# Fitting a helical minibinder to a plant glutathione S-transferase

A phenylalanine projects from a helix near the end of the target, a glutathione S-transferase from rosids. It belongs to a largely hydrophobic surface with arginines and lysines around the rim, and our 78-residue minibinder lays two helices across it. All structures and binding outcomes here are computed predictions, with no assay behind them.

Target: MYDSLRKTWTTKGEEQEAAKKEFFEVLKTLEGQLGDKPFFGGDNFGYVDLSLIPFYCWFYTYETCGKFNVEAECPKFIAWVKRCLQRETVAKALPDGKKVFEFVSVMRTNLGLE

Starting binder: GKKSKRSEEFYIAVAIYLNVVEQLIYQFLLVVKAMDAADEDEDGETKKKKKKKKKKLLPMLLDMIAEMLKDVIEDALN

Folding the sequences together gives this model.
């Protein structure tokens, strides 16, 4: 997941499209694993949810650089994110996605990307 | 009880903090490696500019890490 996610903001064209497709395949697999449960831990936020939620801080970057909308493609996954964020500790511990994008923007410039 | 729930919330905050910091550091190191690999074909002026950019990336990374840690500590103390 890390390698395909990085390609959404470090590449262009066919490679970027392949990275986007792989990313959505992973998210749709996770939606299948979630099923109709509110959390991966079942009725309550559990260890699997804790392990997955930190990746959300990159989503603004992925959507901005890759020009796609995760909620449109994977609405169940985004609904799960929103449920996790209702827990104040989770919402406060995650960095603002726009701050992550600021850092990525500097990295993209260093790599000769826009 | 209440003490048990407070300990759980602290562990959740720390776990998220460490996971995000690891991701940020990992991506930073990969970018630095990619920049170093590209330097072999470049002139001195271009290499000097990239060295300045690397200097800006590290302080920015450290500032983000420090800000996130401050938030975790403040929640734990309150």
């Amino acid at each position: 997941m890390y390698d395909s996610l990085r390609k959404t903001w470090t590449t262009k064209g066919e490679e970027q499209e392949a990275a986007k497709k792989e990313f959505f395949e992973v998210l749709k697999t996770l939606e299948g694993q979630l099923g109709d449960k509110p959390f991966f831990g079942g009725d309550n936020f559990g260890y699997v949810d804790l392990s997955l939620i930190p990746f959300y801080c990159w989503f603004y970057t992925y959507e901005t650089c890759g020009k796609f909308n995760v909620e449109a493609e994977c609405p169940k996954f985004i609904a799960w994110v929103k449920r996790c964020l209702q827990r104040e500790t989770v919402a406060k511990a995650l960095p603002d996605g726009k701050k992550v994008f600021e850092f990525v923007s500097v990295m993209r410039t260093n790599l000769g990307l826009e | 009880g209440k003490k048990s729930k407070r300990s759980e919330e602290f562990y959740i905050a720390v776990a998220i903090y460490l996971n995000v910091v690891e991701q940020l550091i990992y991506q930073f190191l990969l970018v630095v490696k990619a920049m170093d690999a590209a330097d072999e074909d470049e002139d001195g002026e271009t290499k000097k500019k990239k060295k300045k950019k690397k200097k800006k990336l590290l302080p920015m990374l450290l500032d983000m890490i420090a800000e996130m840690l401050k938030d975790v500590i403040e929640d734990a103390l309150n």

Each step edits the running best. Edited residues always belong to the binder, and the residues they touch belong to the target.

## Step 1

Glu8→Asp, Val31→Leu, Ala34→Phe and Lys53→His come together. Glu8 pairs with target Arg87, Val31 rests on Trp9, Met107 and Leu111, Ala34 grazes Leu111, and Lys53 lies against Asn110. The predicted verdict is greatly reduced binding. No reliable pose emerges, so any reason is a guess, but enlarging both 31 and 34 may crowd the patch around Leu111.

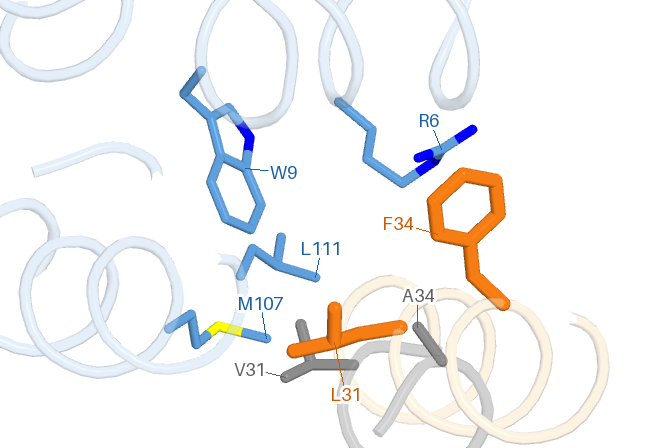
Val31→Leu and Ala34→Phe near target Trp9, Met107 and Leu111, with old side chains gray, new ones orange and target residues blue. These views use one predicted model apiece and draw its polar contacts as dashes; a bond that most other predictions lack is treated as absent in the text.

## Step 2

Phe28→Leu and Met35→Phe alter first-helix residues that touch target Phe103 and Asn110, respectively. This mutant should bind less avidly than the running best. Phe35 still meets Asn110, but Leu28 finds no lasting partner, and binder Val31 loses Leu111. The missing ring-to-ring contact with Phe103 is a plausible cause.

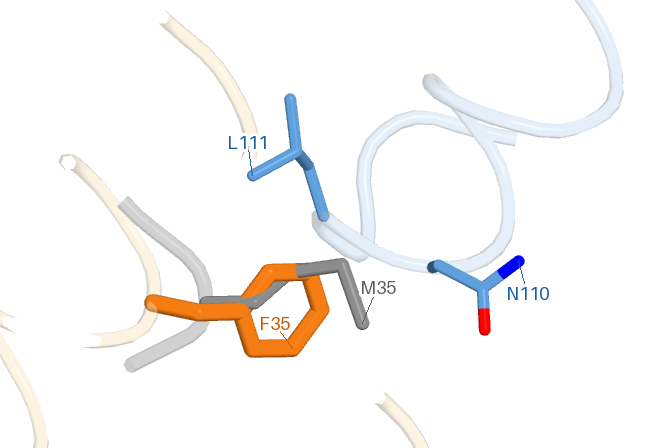
Met35→Phe beside target Asn110 and Leu111.

## Step 3

The edits are Leu24→Ala, Val31→Ile, Lys53→Pro and Glu67→Asp. Leu24 spans target Trp58 and Phe103, Val31 and Lys53 sit as before, and Glu67 pairs with Lys99. Together they yield a far looser predicted binder. The model cannot place it with confidence. Alanine could leave a gap between the aromatic rings, and proline could disrupt the second helix.

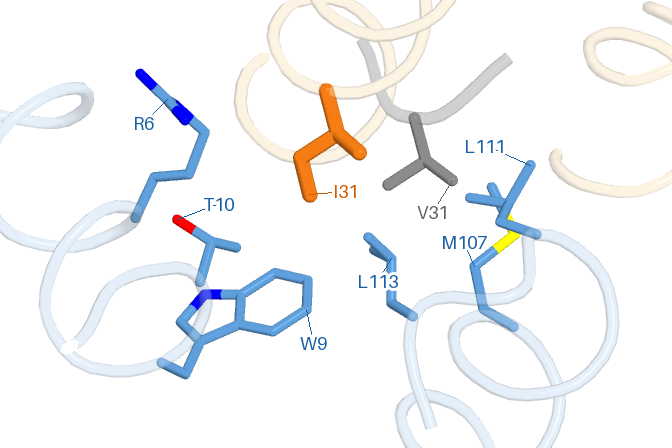
Val31→Ile among target Trp9, Met107 and Leu111.

## Step 4

Leu61→Phe and Asp75→Val fall on the second helix, where Leu61 touches target Phe103 and Asp75 only brushes Lys92. The computed verdict is essentially unchanged binding. Phe61 keeps Phe103 and Val75 settles against Thr89 and Lys92, while binder Leu57 loses Phe103 and Ile12 loses Phe45. Gains and losses may simply cancel.

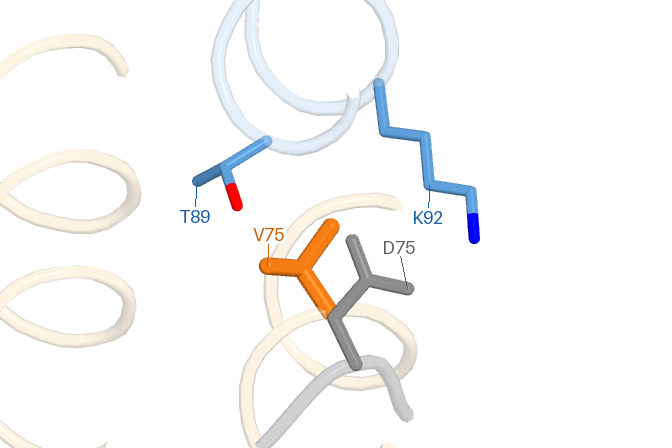
Asp75→Val near target Thr89 and Lys92.

## Step 5

Tyr26→Ser removes a ring that grazes target Asp3, and Leu57→Met changes a residue lying on Phe103, Val106 and Met107. The mutant should bind more avidly, and it becomes the running best. Ser26 has no consistent partner, while Met57 now lies on Met107 and Asn110. Flexible methionine may fit this helix face better, or shedding an underused tyrosine may help; the contacts don't decide it.

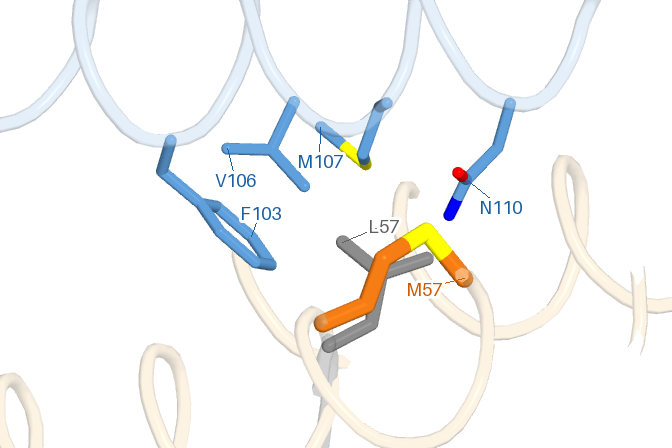
Leu57→Met against target Phe103, Val106, Met107 and Asn110.

## Step 6

Next are Ile12→Ser, Ala13→Leu, Ile16→Ala and Leu61→Gln. Ile12 covers target Leu50, Arg87 and Thr89, and Ala13 skims Thr89 and Ala93. Ile16 sits among Leu50, Ile53, Pro54, Val90, Ala93 and Leu94, and Leu61 touches Phe103. The set yields a much looser binder in the prediction, with no trustworthy pose. Stripping back both isoleucines probably empties a hydrophobic pocket, though the other edits may contribute.

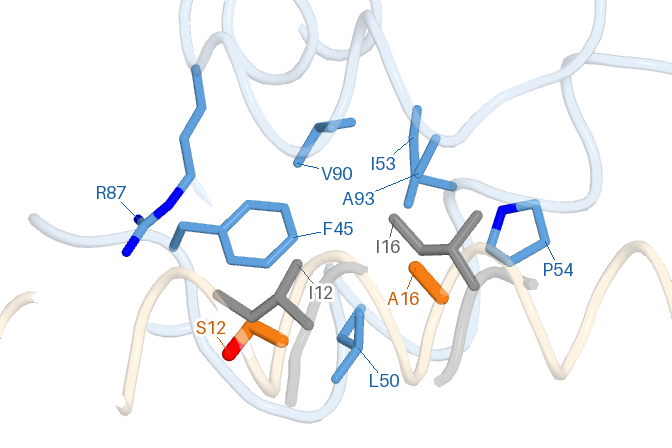
Ile16→Ala and Ile12→Ser, laid onto the earlier pose, near target Leu50, Ile53, Val90 and Ala93.

## Step 7

Gln23→Met and Gln27→Asp replace neighboring glutamines. Gln23 touches target Tyr2 and Trp58, while Gln27 hydrogen-bonds to Arg6 and leans on Trp9 and Trp58. The predicted verdict is reduced binding. Yet the contacts look richer: Met23 adds Pro54 and Phe55, and Asp27 forms a salt bridge with Arg6 and a hydrogen bond to Tyr2. Pulling a carboxylate out of water to sit against tryptophans may cost more than those bonds repay.

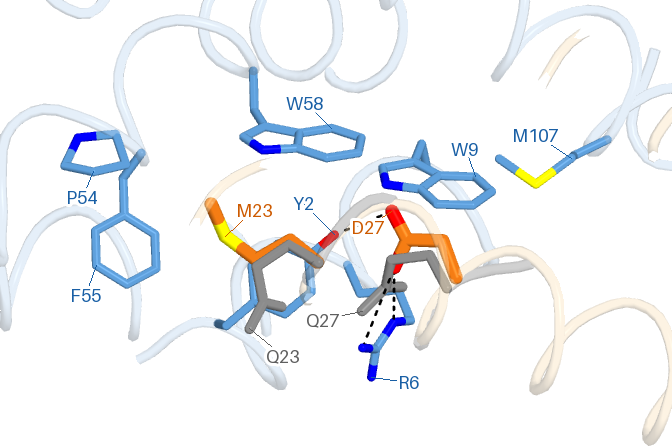
Gln27→Asp and Gln23→Met near target Tyr2, Arg6, Trp9 and Trp58.

## Step 8

This step combines Gln27→Ala, Leu61→Met, Met64→Ile and Asp75→Ile. Gln27 again engages target Arg6 and the tryptophans, Leu61 and Met64 both touch Phe103, and Asp75 now pairs with Lys92. The mutant should bind more avidly than the running best, and all four edits carry forward.

Ala27 keeps Trp9 and Trp58, while binder Ser26 takes over hydrogen bonding to Arg6 and Gln23 bonds to Trp58. Met61 and Ile64 hold Phe103, with Ile64 also reaching Lys99, and Ile75 lies on Thr89 and Lys92. Nonpolar packing seems to suit these spots, but no single edit can claim the gain.

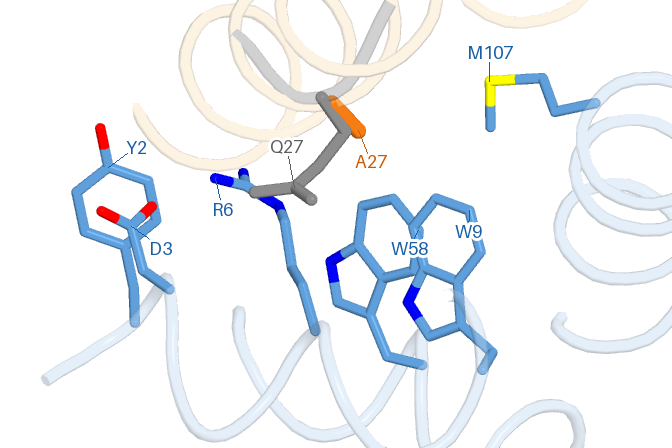
Gln27→Ala beside target Arg6, Trp9 and Trp58.

## Step 9

Asn19→His changes a residue resting on target Pro54, and Lys56→His changes one without a regular partner. The pair yields a predicted binder equivalent to the running best, which stays. His19 still rests on Pro54 and His56 remains unengaged, so the interface hardly notices.

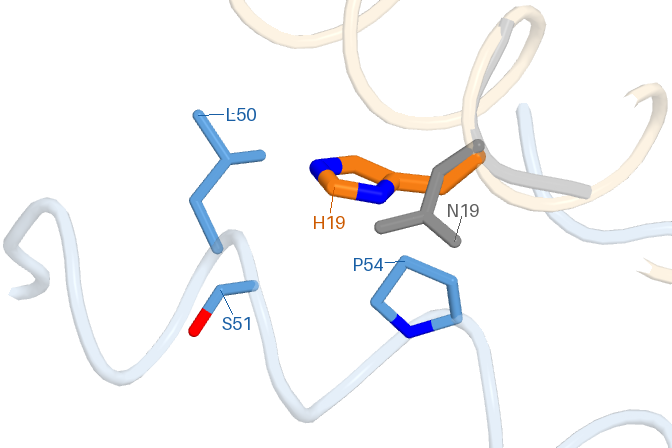
Asn19→His near target Leu50, Ser51 and Pro54.

## Step 10

Asn19→His, over target Pro54, returns with Ala34→Arg, where the alanine just reaches Leu111. The computed verdict is little change in binding. His19 keeps Pro54, and Arg34 lies on Leu111 and hydrogen-bonds to the Thr10 backbone. Such a bond at the rim probably competes with water and earns little.

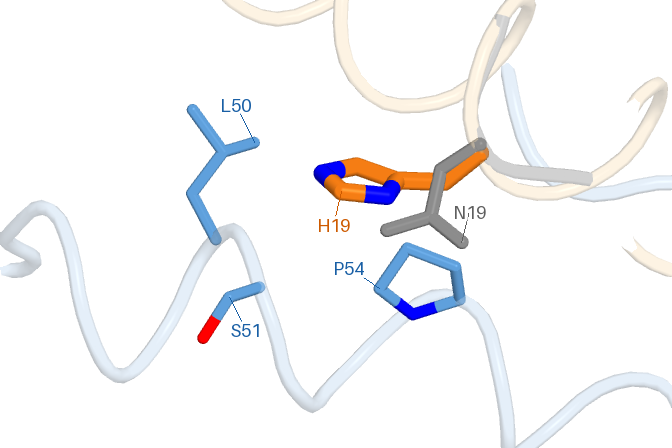
Asn19→His with target Pro54 and nearby Leu50 and Ser51.

## Step 11

Here we have Glu9→Ser, Leu24→Ile, Ala27→Glu and Met35→Phe. Glu9 engages target Arg87 and Thr89, Leu24 spans Trp58 and Phe103, Ala27 abuts Trp9 and Trp58, and Met35 touches Asn110. This mutant should bind far less avidly. Its placement is too uncertain to read contacts from. An acid again faces the tryptophans, as in step 7, but removing the salt bridge or reshaping residue 24 could matter as much.

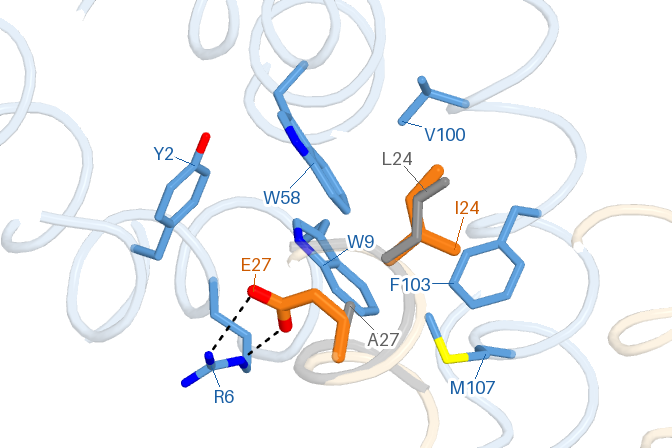
Ala27→Glu and Leu24→Ile near target Trp9, Trp58 and Phe103.

## Step 12

The edits are Ile16→Val, Lys53→Leu, Ile64→Asp and Asp71→Met. Ile16 fills the pocket by target Leu50 and Val90, Lys53 touches Asn110 with a backbone hydrogen bond, Ile64 lies on Lys99 and Phe103, and Asp71 skims Lys92. They yield a much looser predicted binder.

The pose shifts. Val16 sits on Pro54, Ala93 and Pro95, Leu53 disengages, Asp64 moves to Val106, and Met71 lands on Pro95, Lys99 and Phe103. Binder Glu9 also loses its bonds to Arg87 and Thr89. An underfilled pocket and a charge on a greasy face could both push the binder out of register.

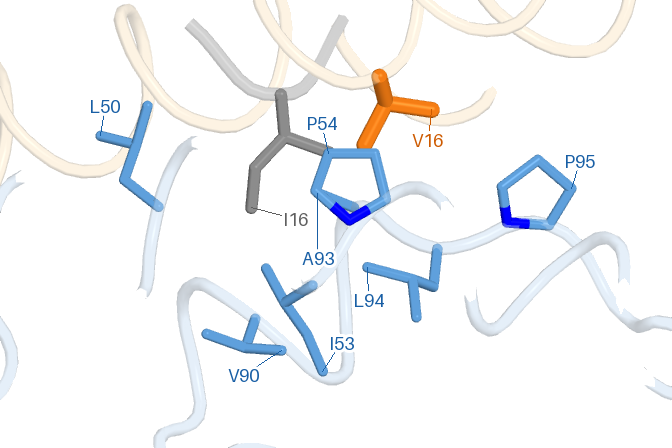
Ile16→Val among target Leu50, Pro54, Val90, Ala93 and Pro95.

## Step 13

Glu9→Asp shortens the acid bonded to target Arg87 and Thr89, and Ala34→Arg again replaces the alanine near Leu111. The predicted verdict is much the same binding. Asp9 preserves the salt bridge and hydrogen bond, and Arg34 repeats its contacts with Thr10 and Leu111. Either acid apparently reaches far enough.

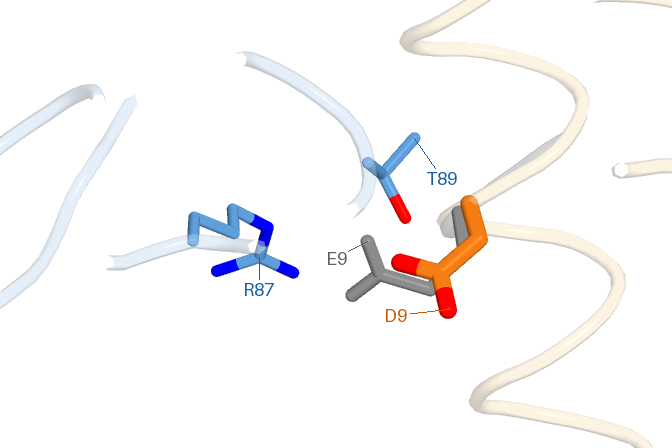
Glu9→Asp facing target Arg87 and Thr89.

## Step 14

Ile12→Val trims a residue on target Leu50 and Thr89, and Phe28→Leu removes a ring touching Phe103. The mutant should bind less avidly than the running best. Val12 keeps its partners, but Leu28 only skims Phe103 and Met107, and binder Ser26 lets go of Arg6. Together with step 2, this suggests that leucine is too small here, although it is never tested alone.

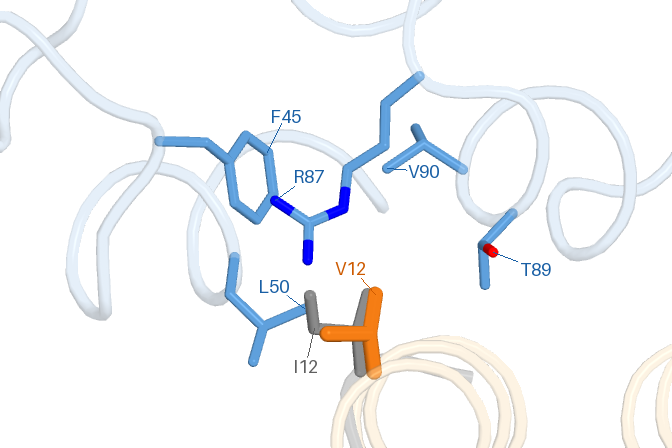
Ile12→Val near target Leu50, Arg87 and Thr89.

## Step 15

Leu24→Phe enlarges the residue between target Trp58 and Phe103, while Asn78→Gln alters the unengaged C-terminus. The pair yields a looser binder in the model. Gln78 merely brushes Lys92. Phe24 keeps Trp58 but trades Phe103 for Val100, while binder Phe28 loses Phe103 and Ile64 loses Lys99. The ring seems to fit poorly in leucine's place and to disturb its neighbors.

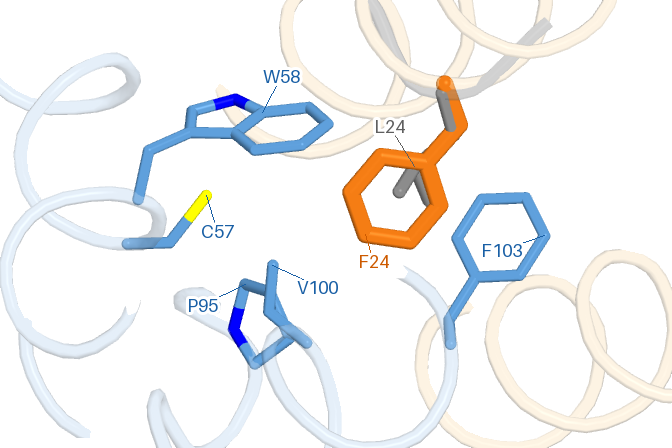
Leu24→Phe among target Trp58, Val100 and Phe103.

## Step 16

Asn19→Leu revisits the contact with target Pro54, and Glu42→Asp changes a loop residue with no stable partner. The computed verdict is effectively unchanged binding. Leu19 touches Pro54 as asparagine and histidine do, and Asp42 stays free. Position 19 appears to accept polar and nonpolar side chains alike.

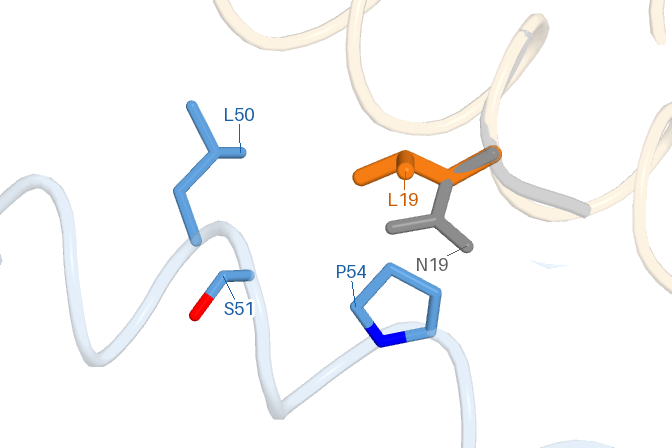
Asn19→Leu beside target Leu50, Ser51 and Pro54.

## Step 17

Gln23→Arg and Leu24→Asn change adjacent residues. Gln23 lies on target Phe55 and Trp58, hydrogen-bonding to Trp58 and making a backbone bond with Arg6, while Leu24 bridges Trp58 and Phe103. This mutant should bind far less avidly, and no dependable pose appears. A bulky cation near Arg6 and a polar amide between aromatic rings are both plausible liabilities.

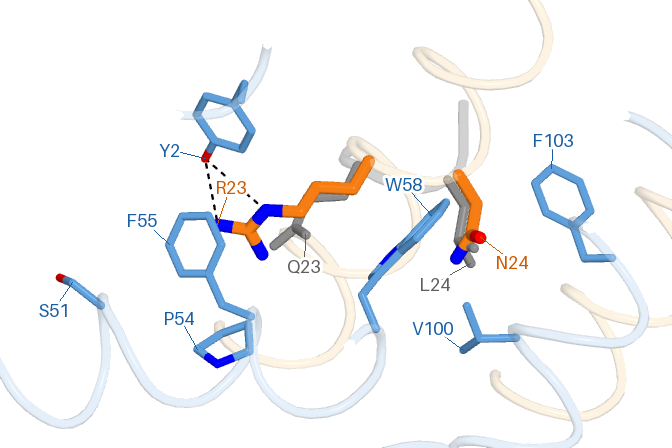
Gln23→Arg and Leu24→Asn near target Phe55, Trp58 and Phe103.

## The final design

The best design comes from step 8 and carries Tyr26→Ser, Gln27→Ala, Leu57→Met, Leu61→Met, Met64→Ile and Asp75→Ile. It is predicted to bind far better than the start, with a confidently modelled interface.

Final binder: GKKSKRSEEFYIAVAIYLNVVEQLISAFLLVVKAMDAADEDEDGETKKKKKKKKKKMLPMMLDIIAEMLKDVIEIALN

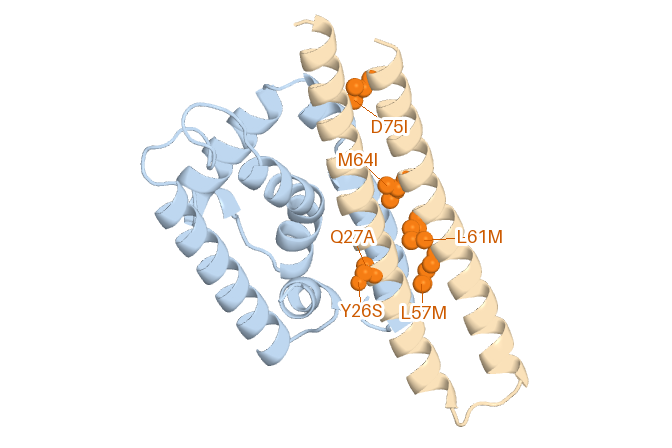
The final complex, with the target pale blue, the binder pale orange and side chains that differ from the start as orange spheres.

## What this target wants

The predictions favor a hydrophobic stripe along the binder's first helix. Ile12 and Ile16 cover the region around target Leu50, Leu24 fits between Trp58 and Phe103, Phe28 meets Phe103, and Val31 rests on Trp9, Met107 and Leu111. On the second helix, they favor methionine at 57 and 61 and isoleucine at 64 along the target's Lys99 to Asn110 stretch, with Ile75 against Thr89 and Lys92.

Polar groups serve at particular spots: an acid at binder position 9 for target Arg87, Gln23 for Trp58, and Ser26 for Arg6 beside a small, nonpolar residue 27. Position 19 tolerates variety, and arginine at 34 brings no evident gain.

The changes to avoid are smaller side chains at 16 or 28, acids at 27 or 64, and departures from leucine at 24. Because edits always come in groups, these are inferences, but the predictions generally favor snug nonpolar packing over additional polar bonds.